# Designing a nanobody against an Asp23/Gls24 family protein

A tyrosine flanked by glutamates sits on a helix of our target, an Asp23/Gls24 family envelope stress response protein from Eubacteriales. The binder is a 117-residue nanobody. All structures and binding outcomes here are computed, and none is measured.

Target sequence: MDVSAQSKSGRLNISEAVIGRIAQLVVRDVEGVYSMAPSPSRMRDIVLRSQRNRSILTRMNAGVAELDIYVKIKQGYRIKTVAEEIQNYVKEAVQNMTSIAVSKVNVYVQDVCVGKE

Starting nanobody: QVQLQESGGGLVQAGGSLRLSCKASGIDSGKLHKTWYRQAPGKERELVALITAGNGHFTVDSVKGRFTISRDNVQNTVYLEMNNLKPEDTAVYYCNAWVRIDFAIYWGQGTQVTVSS

A model of the two together, with the target as the first chain:
């Protein structure tokens, strides 16, 4: 009676939530990550004070996950290196912890911040 | 050599409580991501809860509000506190750990939890 029988949209949201939570937790452990960042808002969301812009967006296609991850990076780190580390870490963590294949991890760097280590 | 040992399983009536322990040896527990999985007879193994080396944690929706994961780094042990247990929680519970540096994965042997009505 679960999404395993077919990719029903209601059950897909439950699986996407777990994937997103795993990704969020491991991204913060990557050297050079300052914080999670909100995904860009639509104009309507801004006007209505709808500010639950998730930092990790998950899409399921035929049982395979794609993720969009929005972050801020610490000053002094190479953005490409940090982004690649996020991609690798998130993919391995999600696959190892859920057995769901990950085809793509997109990393969007929203800001470079001066931060404490 | 990293080794994990689960304990704390047993037989309990519905509505009861148990605390599972996962003790690590051979490595500093503070460097491990630890996950609790369970596998009921005839079903696939499923993720229940996790805690990262950075102390981020969560539980899946099916046990949210009933199970709590925590860590004691002095004892090198991760706990799963299970409250308001239901017959559908009956399963072998496995502790898994992995190291962020090389993604090596370690498994315990499992502990049986049986919830009678």
């Amino acid at each position: 009676m679960d999404v395993s029988a077919q990719s029903k949209s209601g059950r897909l949201n439950i699986s996407e939530a777990v994937i997103g939570r795993i990704a969020q937790l491991v991204v913060r452990d990557v050297e050079g990550v300052y914080s999670m960042a909100p995904s860009p808002s639509r104009m309507r969301d801004i006007v209505l004070r709808s500010q639950r812009n998730r930092s990790i967006l998950t899409r399921m296609n035929a049982g395979v996950a794609e993720l969009d991850i929005y972050v801020k990076i610490k000053q002094g780190y190479r953005i490409k290196t940090v982004a690649e580390e996020i991609q690798n870490y998130v993919k391995e963590a999600v696959q190892n912890m859920t057995s769901i294949a990950v085809s793509k991890v997109n990393v969007y760097v929203q800001d470079v911040c001066v931060g404490k280590e | 050599q990293v080794q994990l040992q689960e304990s704390g399983g047993g037989l309990v009536q519905a509505g009861g409580s148990l605390r599972l322990s996962c003790k690590a040896s051979g490595i500093d527990s503070g460097k491990l991501h630890k996950t609790w999985y369970r596998q009921a007879p005839g079903k696939e193994r499923e993720l229940v809860a996790l805690i990262t080396a950075g102390n981020g944690h969560f539980t899946v929706d099916s046990v949210k509000g009933r199970f709590t994961i925590s860590r004691d780094n002095v004892q090198n042990t991760v706990y799963l506190e299970m409250n308001n247990l239901k017959p559908e929680d009956t399963a072998v519970y496995y502790c898994n750990a992995w190291v962020r540096i090389d993604f090596a994965i370690y498994w315990g042997q499992g502990t049986q939890v049986t919830v009678s009505s």

Residues are numbered sequentially along each chain, without an antibody numbering scheme. Each round changes the best design so far, called the reference, and compares the result with it.

## Round 1

Problem: Binder G54, in CDR2, grazes target D29. Is G54N predicted to compromise binding?

Solution: No, predicted binding is intact but about the same, so the reference stays. N54 lies against D29 and hydrogen-bonds to it. A new bond need not bring a net gain, perhaps because polar groups must shed water to form it.

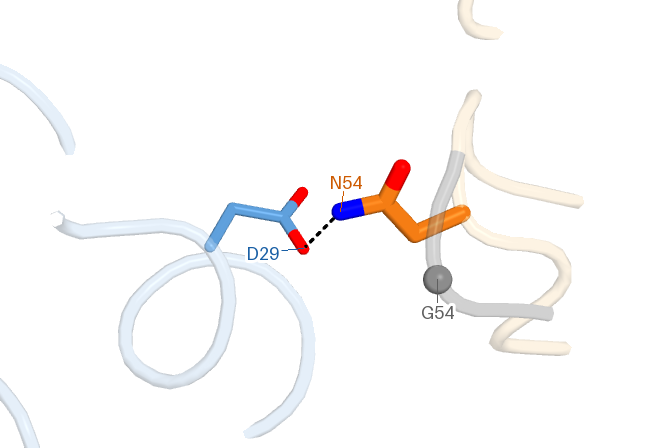
G54N beside target D29, with the old side chain gray, the new one orange and target residues blue. The close-ups each come from a single predicted structure, whose polar contacts are dashed; the text follows the consensus of the predictions, so the two can differ.

## Round 2

Problem: Binder K34, in CDR1, has no stable target contact, while F58, in CDR2, rests on target V18, R21 and I22. Should we expect K34V with F58L to boost binding?

Solution: Yes, a boost is predicted, and the pair enters the reference. V34 brushes target M97, and L58 rests on R21. Binder W98 and R100 both reach target E92, the latter through a salt bridge. The nanobody may be seated better, though neither change can be credited alone.

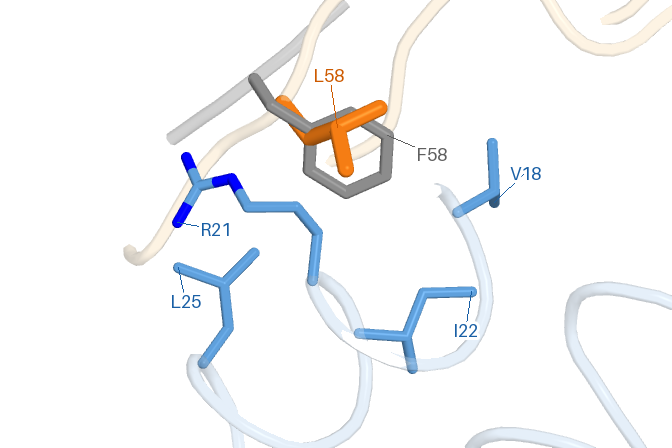
F58L with target V18, R21, I22 and L25.

## Round 3

Problem: Binder T52, in CDR2, lies against target L25. Assess whether T52L damages modelled binding.

Solution: It doesn't; modelled binding improves, and L52 is kept. It contacts target L25, V26 and M97, while binder E44 picks up target R11. A longer, nonpolar side chain probably covers this hydrophobic patch better than threonine does.

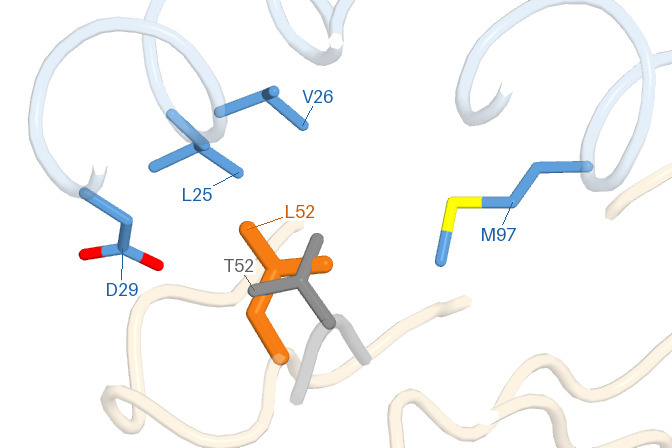
T52L with target L25, V26, D29 and M97.

## Round 4

Problem: Binder R100, in CDR3, forms salt bridges with target E85 and E92 and leans on Y89. What happens to predicted affinity with R100N?

Solution: Predicted affinity falls sharply, so R100 stays. N100 still meets Y89, but the salt bridges vanish. Short, neutral asparagine seems to lack the reach and charge these glutamates favor.

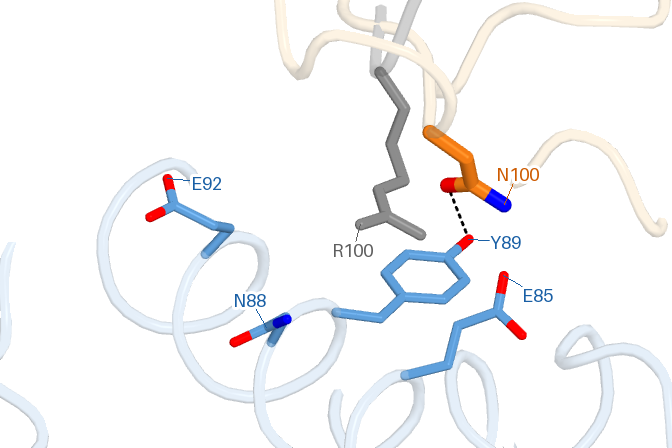
R100N with target E85, N88, Y89 and E92.

## Round 5

Problem: Binder T35, in CDR1, only skims target M97. Is the T35F variant expected to bind less or more avidly than the reference?

Solution: Far less avidly, by prediction, and T35 remains. The variant has no reliable placement on the target. The ring may crowd the interface or the nanobody itself, but there are no contacts to confirm this.

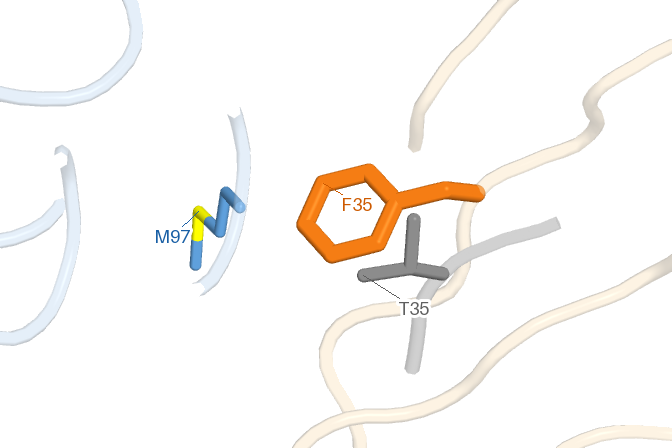
T35F near target M97.

## Round 6

Problem: Binder L58 now covers target R21, I22 and L25, while R100 pairs with E85 and E92 and touches Y89. Does L58Q with R100Y compromise computed binding?

Solution: Yes, computed binding is badly compromised, and both changes are dropped. No dependable complex emerges. Losing a nonpolar contact or a positive charge could each hurt, and this round cannot separate the two.

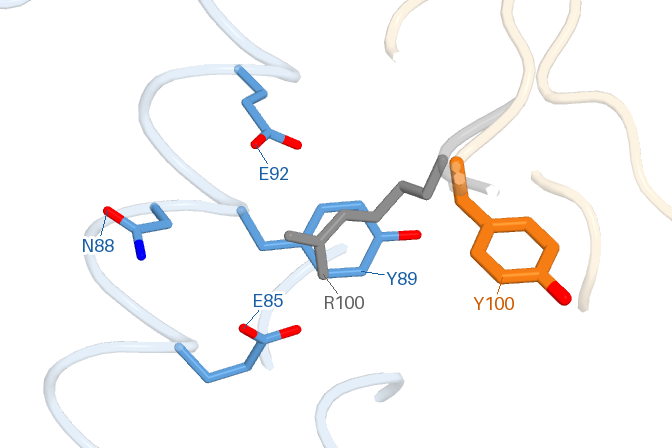
R100Y, laid onto the earlier design's pose, with target E85, N88, Y89 and E92.

## Round 7

Problem: In CDR3, binder R100 bridges target E85 and E92 beside Y89, and F103 rests on E92. Should we expect a boost from R100K with F103R?

Solution: No, expect little change in binding; the reference stands. K100 keeps E85 and Y89 but loses the bridge to E92, and R103 finds no lasting partner. The contacts do not explain why these losses are tolerated.

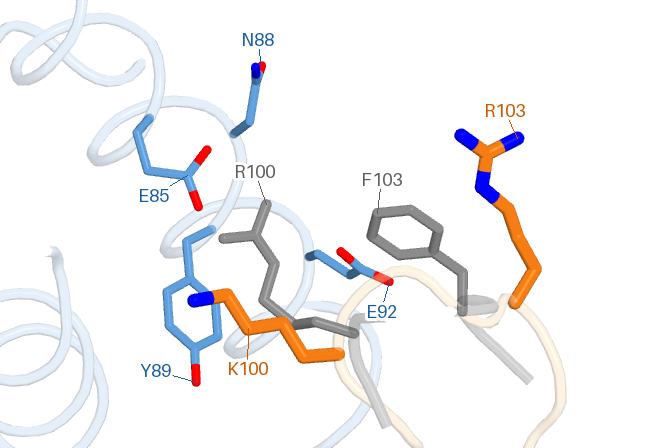
R100K and F103R with target E85, N88, Y89 and E92.

## Round 8

Problem: Binder L58 sits on target R21, I22 and L25, and I105, in CDR3, grazes N96. Assess whether L58Q with I105Y damages predicted binding.

Solution: It does; predicted binding suffers greatly, and neither is kept. Y105 settles against N96, but Q58 retains only R21. Polar glutamine probably suits I22 and L25 poorly, although the tyrosine may share the blame.

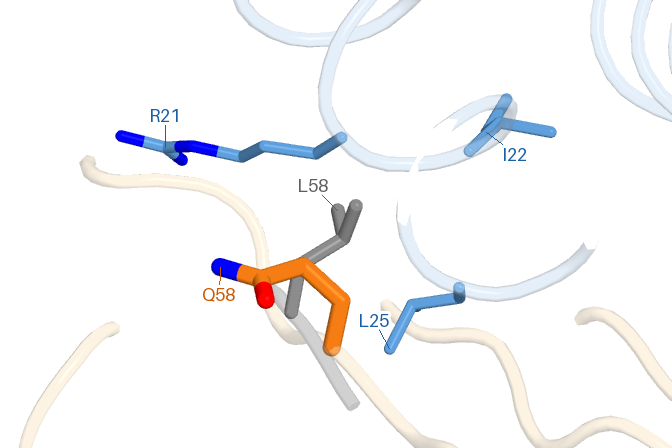
L58Q with target R21, I22 and L25.

## Round 9

Problem: Binder W98, in CDR3, spreads across target Y89, A93, N96 and M97. What happens to modelled affinity when W98H is introduced?

Solution: Modelled affinity falls steeply, so W98 stays. H98 reaches only N96 and M97, and binder R100 loses its bridge to target E92. Tryptophan's broad ring apparently covers more of this helix and may also steady the surrounding loop.

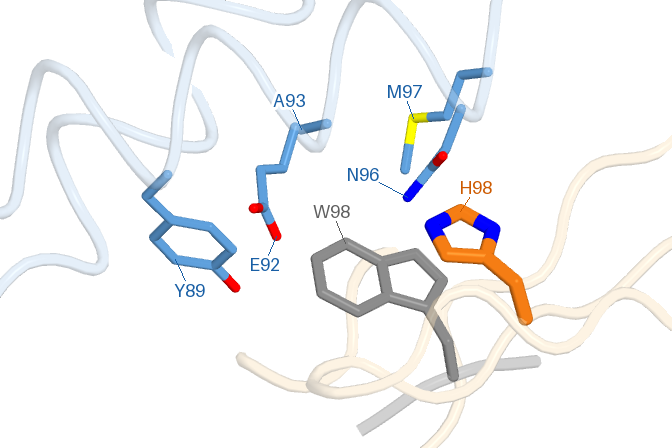
W98H with target Y89, E92, A93, N96 and M97.

## Round 10

Problem: Binder G54 makes slight contact with target D29. Is G54S predicted to bind less or more avidly than the reference?

Solution: More avidly, in the prediction, and S54 is carried forward. Its hydroxyl hydrogen-bonds to D29. Asparagine also bonded there, without benefit, in an earlier background, so serine's compact size may matter as well.

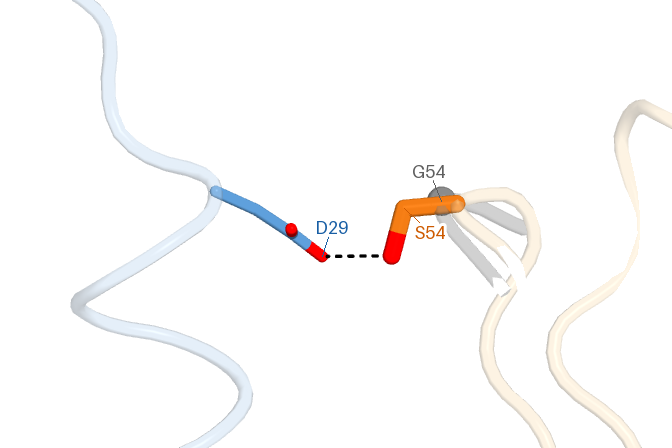
G54S beside target D29, with the old binder laid onto the new pose.

## Round 11

Problem: Binder R100 pairs with target E85 and E92 and lies along Y89. Is R100K alone predicted to compromise binding?

Solution: Yes, predicted binding is weaker, and R100 is retained. K100 holds E85 and Y89 but lets go of E92. Arginine's wider charged group probably spans the glutamates better. Round 7 tolerated lysine, but with R103 present and before S54.

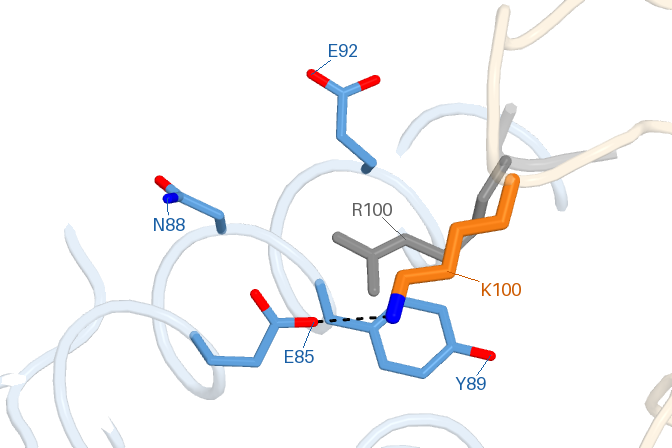
R100K with target E85, N88, Y89 and E92.

## Round 12

Problem: Binder L52 nestles against target L25, V26 and M97. Should we expect L52Y to boost binding?

Solution: No, expect a steep decline; L52 stays. The variant cannot be placed on the target with confidence. Tyrosine may be too bulky for this patch, or its hydroxyl too polar.

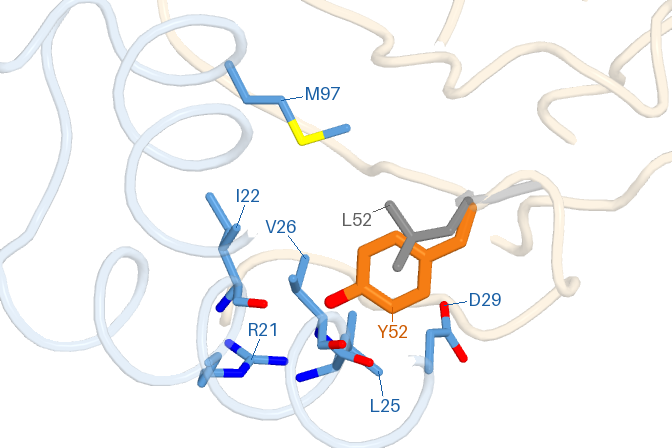
L52Y, laid onto the earlier design's pose, with target R21, I22, L25, V26, D29 and M97.

## Round 13

Problem: Binder L58 covers target R21, I22 and L25, and W98 now covers E92, A93, N96 and M97. Assess whether L58E with W98E damages computed binding.

Solution: It does; computed binding suffers severely, and both are discarded. No trustworthy binding arrangement appears. Both changes put charge on largely nonpolar surfaces, and E98 could also repel target E92, but their shares of the loss are unknown.

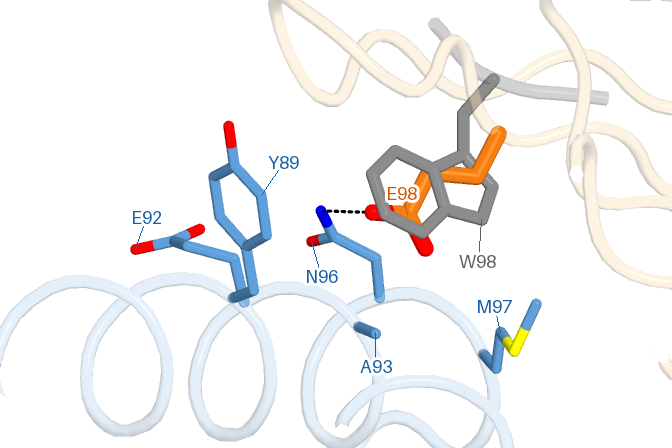
W98E with target Y89, E92, A93, N96 and M97.

## Round 14

Problem: Binder H57, in CDR2, brushes target L25. What happens to predicted affinity with H57N?

Solution: Predicted affinity holds steady, and the reference keeps H57. N57 touches L25 just as lightly, which suggests a position on the fringe of the interface.

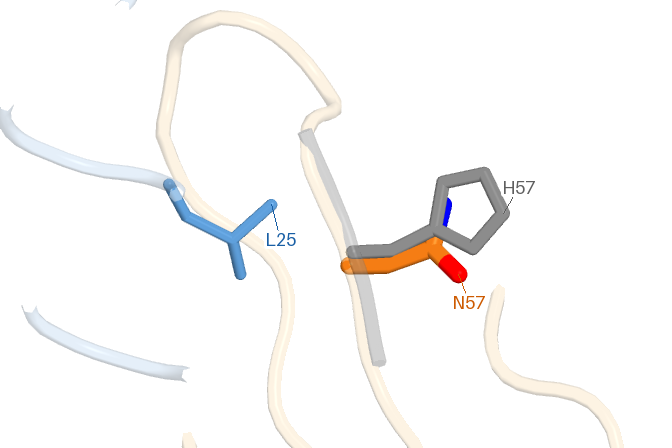
H57N near target L25.

## Round 15

Problem: Binder I105 skims target N96. Is the I105A variant modelled to bind less or more avidly than the reference?

Solution: About equally avidly, as modelled, so the change is not adopted. A105 has no persistent target contact. Isoleucine's light touch apparently contributes little.

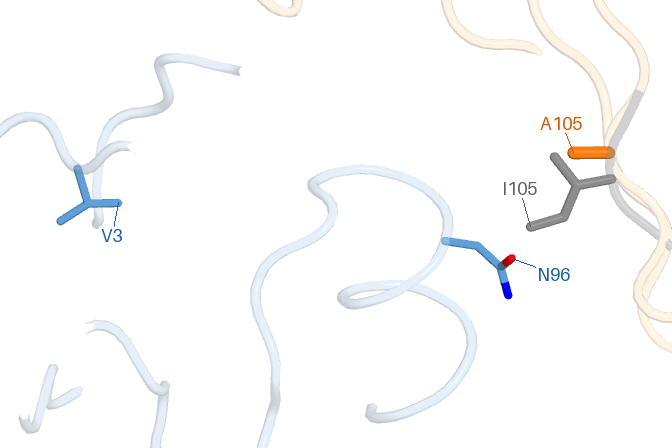
I105A with target V3 and N96.

## Round 16

Problem: Binder F103 leans on target E92, and I105 grazes N96. Is F103R with I105T predicted to compromise binding?

Solution: It isn't; predicted binding strengthens, and both join the reference. R103 has no stable contact, and T105 still only grazes N96. Binder W98 regains target Y89, while binder L52 loses target M97. The direct contacts do not explain the gain; CDR3 may settle differently, and neither change is isolated.

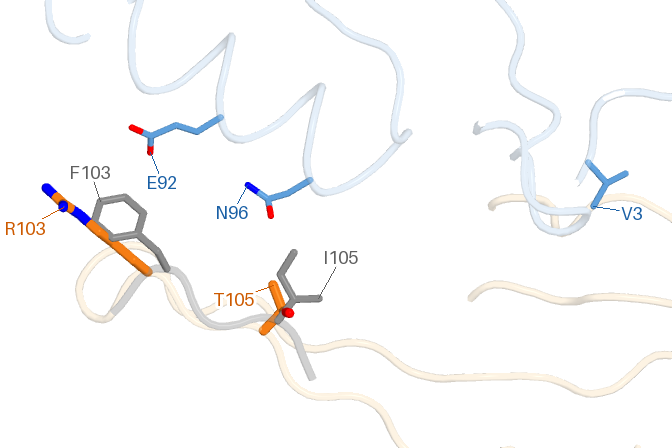
I105T and F103R with target V3, E92 and N96.

## Round 17

Problem: Binder L58 rests on target R21, I22 and L25, while R100 bridges E85 and E92 next to Y89. Should we expect a boost from L58A with R100L?

Solution: No, expect a large decline in binding; the reference is unchanged. A58 scarcely reaches R21, and L100 touches Y89 and E92 without any charge pairing. Binder R103 now bridges to E92, but binder W98 loses that residue. In the framework, binder Y37 loses target L12, and binder R45 loses its backbone bond to target N13. Together the changes seem to loosen the whole interface.

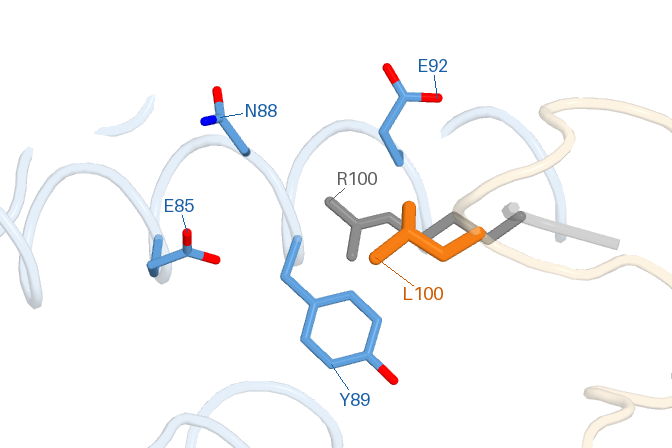
R100L with target E85, N88, Y89 and E92.

## Round 18

Problem: Binder L58 contacts target R21, I22 and L25, and its CDR2 neighbor T59 makes a backbone hydrogen bond to R21. Assess whether L58M with T59S damages modelled binding.

Solution: It doesn't; modelled binding is stable, and with no gain the reference stays. M58 keeps R21 and L25, and S59 preserves the hydrogen bond. Methionine plausibly offers enough nonpolar surface, and a backbone bond depends little on its side chain.

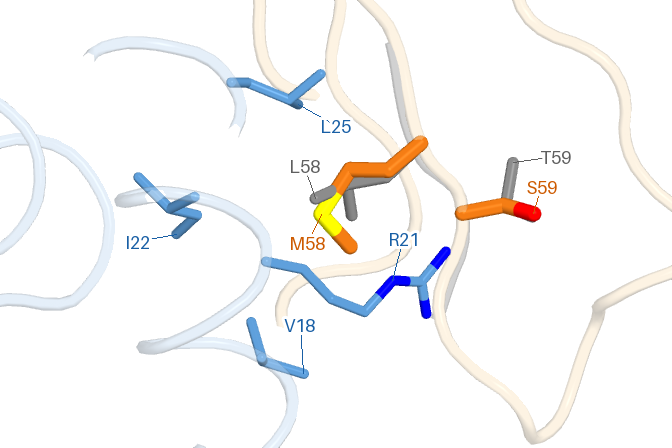
L58M and T59S with target V18, R21, I22 and L25.

## Round 19

Problem: Binder L52 lies on target L25 and V26, and S54 hydrogen-bonds to D29. What happens to predicted affinity when L52F and S54A are introduced?

Solution: Predicted affinity falls, and neither change is kept. F52 extends to target A93 and M97, binder L50 gains M97, and binder T105 settles on N96. However, A54 merely brushes D29, binder H33 loses its hydrogen bond to target Y89, and binder L58 loses target I22. The extra packing apparently fails to repay these losses, though either change could be responsible.

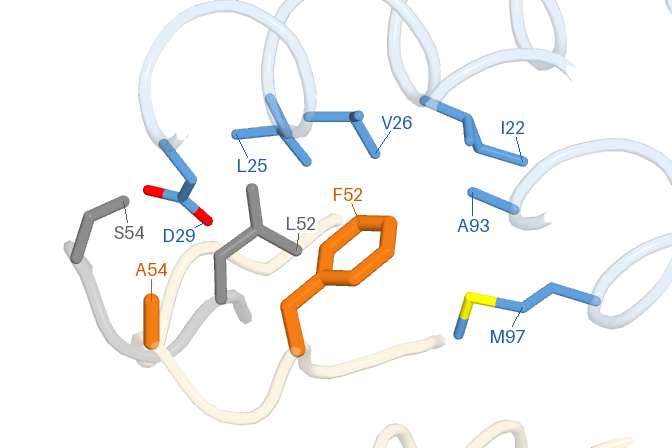
L52F and S54A with target I22, L25, V26, D29, A93 and M97.

## The final design

The best design is the reference from round 16, carrying K34V, T52L, G54S, F58L, F103R and I105T. It is predicted to bind far better than the start, and its interface is modelled with confidence.

Final nanobody: QVQLQESGGGLVQAGGSLRLSCKASGIDSGKLHVTWYRQAPGKERELVALILASNGHLTVDSVKGRFTISRDNVQNTVYLEMNNLKPEDTAVYYCNAWVRIDRATYWGQGTQVTVSS

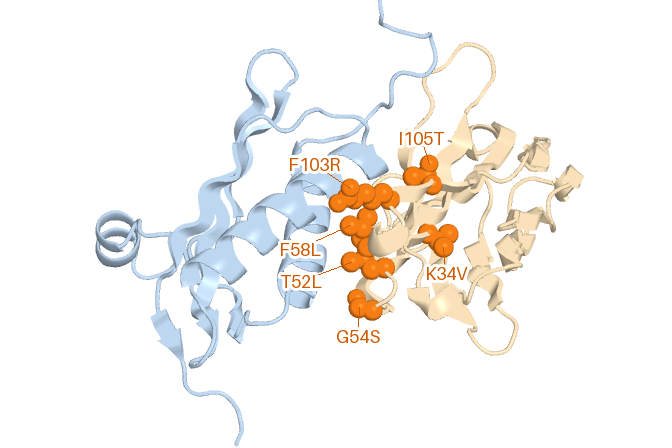
The final complex, with the target pale blue, the binder pale orange and side chains that differ from the start as orange spheres.

## What this target wants

On the helix carrying target Y89, the predictions favor a broad aromatic ring and a long positive side chain. Binder W98 covers Y89, E92, A93, N96 and M97, while binder R100 pairs with target E85 and E92. Binder H33 adds a hydrogen bond to Y89.

Along target R21 to V26, they favor medium-sized nonpolar residues: binder L50, L52 and L58, with methionine tolerated at 58 alongside S59. Small, polar S54 suits target D29, and the backbone of binder T59 bonds to target R21. The framework contributes too, with binder Y37, R45 and L47 meeting target L12 to I14 and M97. Binder positions 57, 103 and 105 make little direct contact, although R103 and T105 help as a pair.

The predictions argue against phenylalanine at binder position 35, tyrosine at 52, shrinking W98 and removing the charge at 100. Polar or very small residues at 58 also look unfavorable, though they appear only alongside other changes.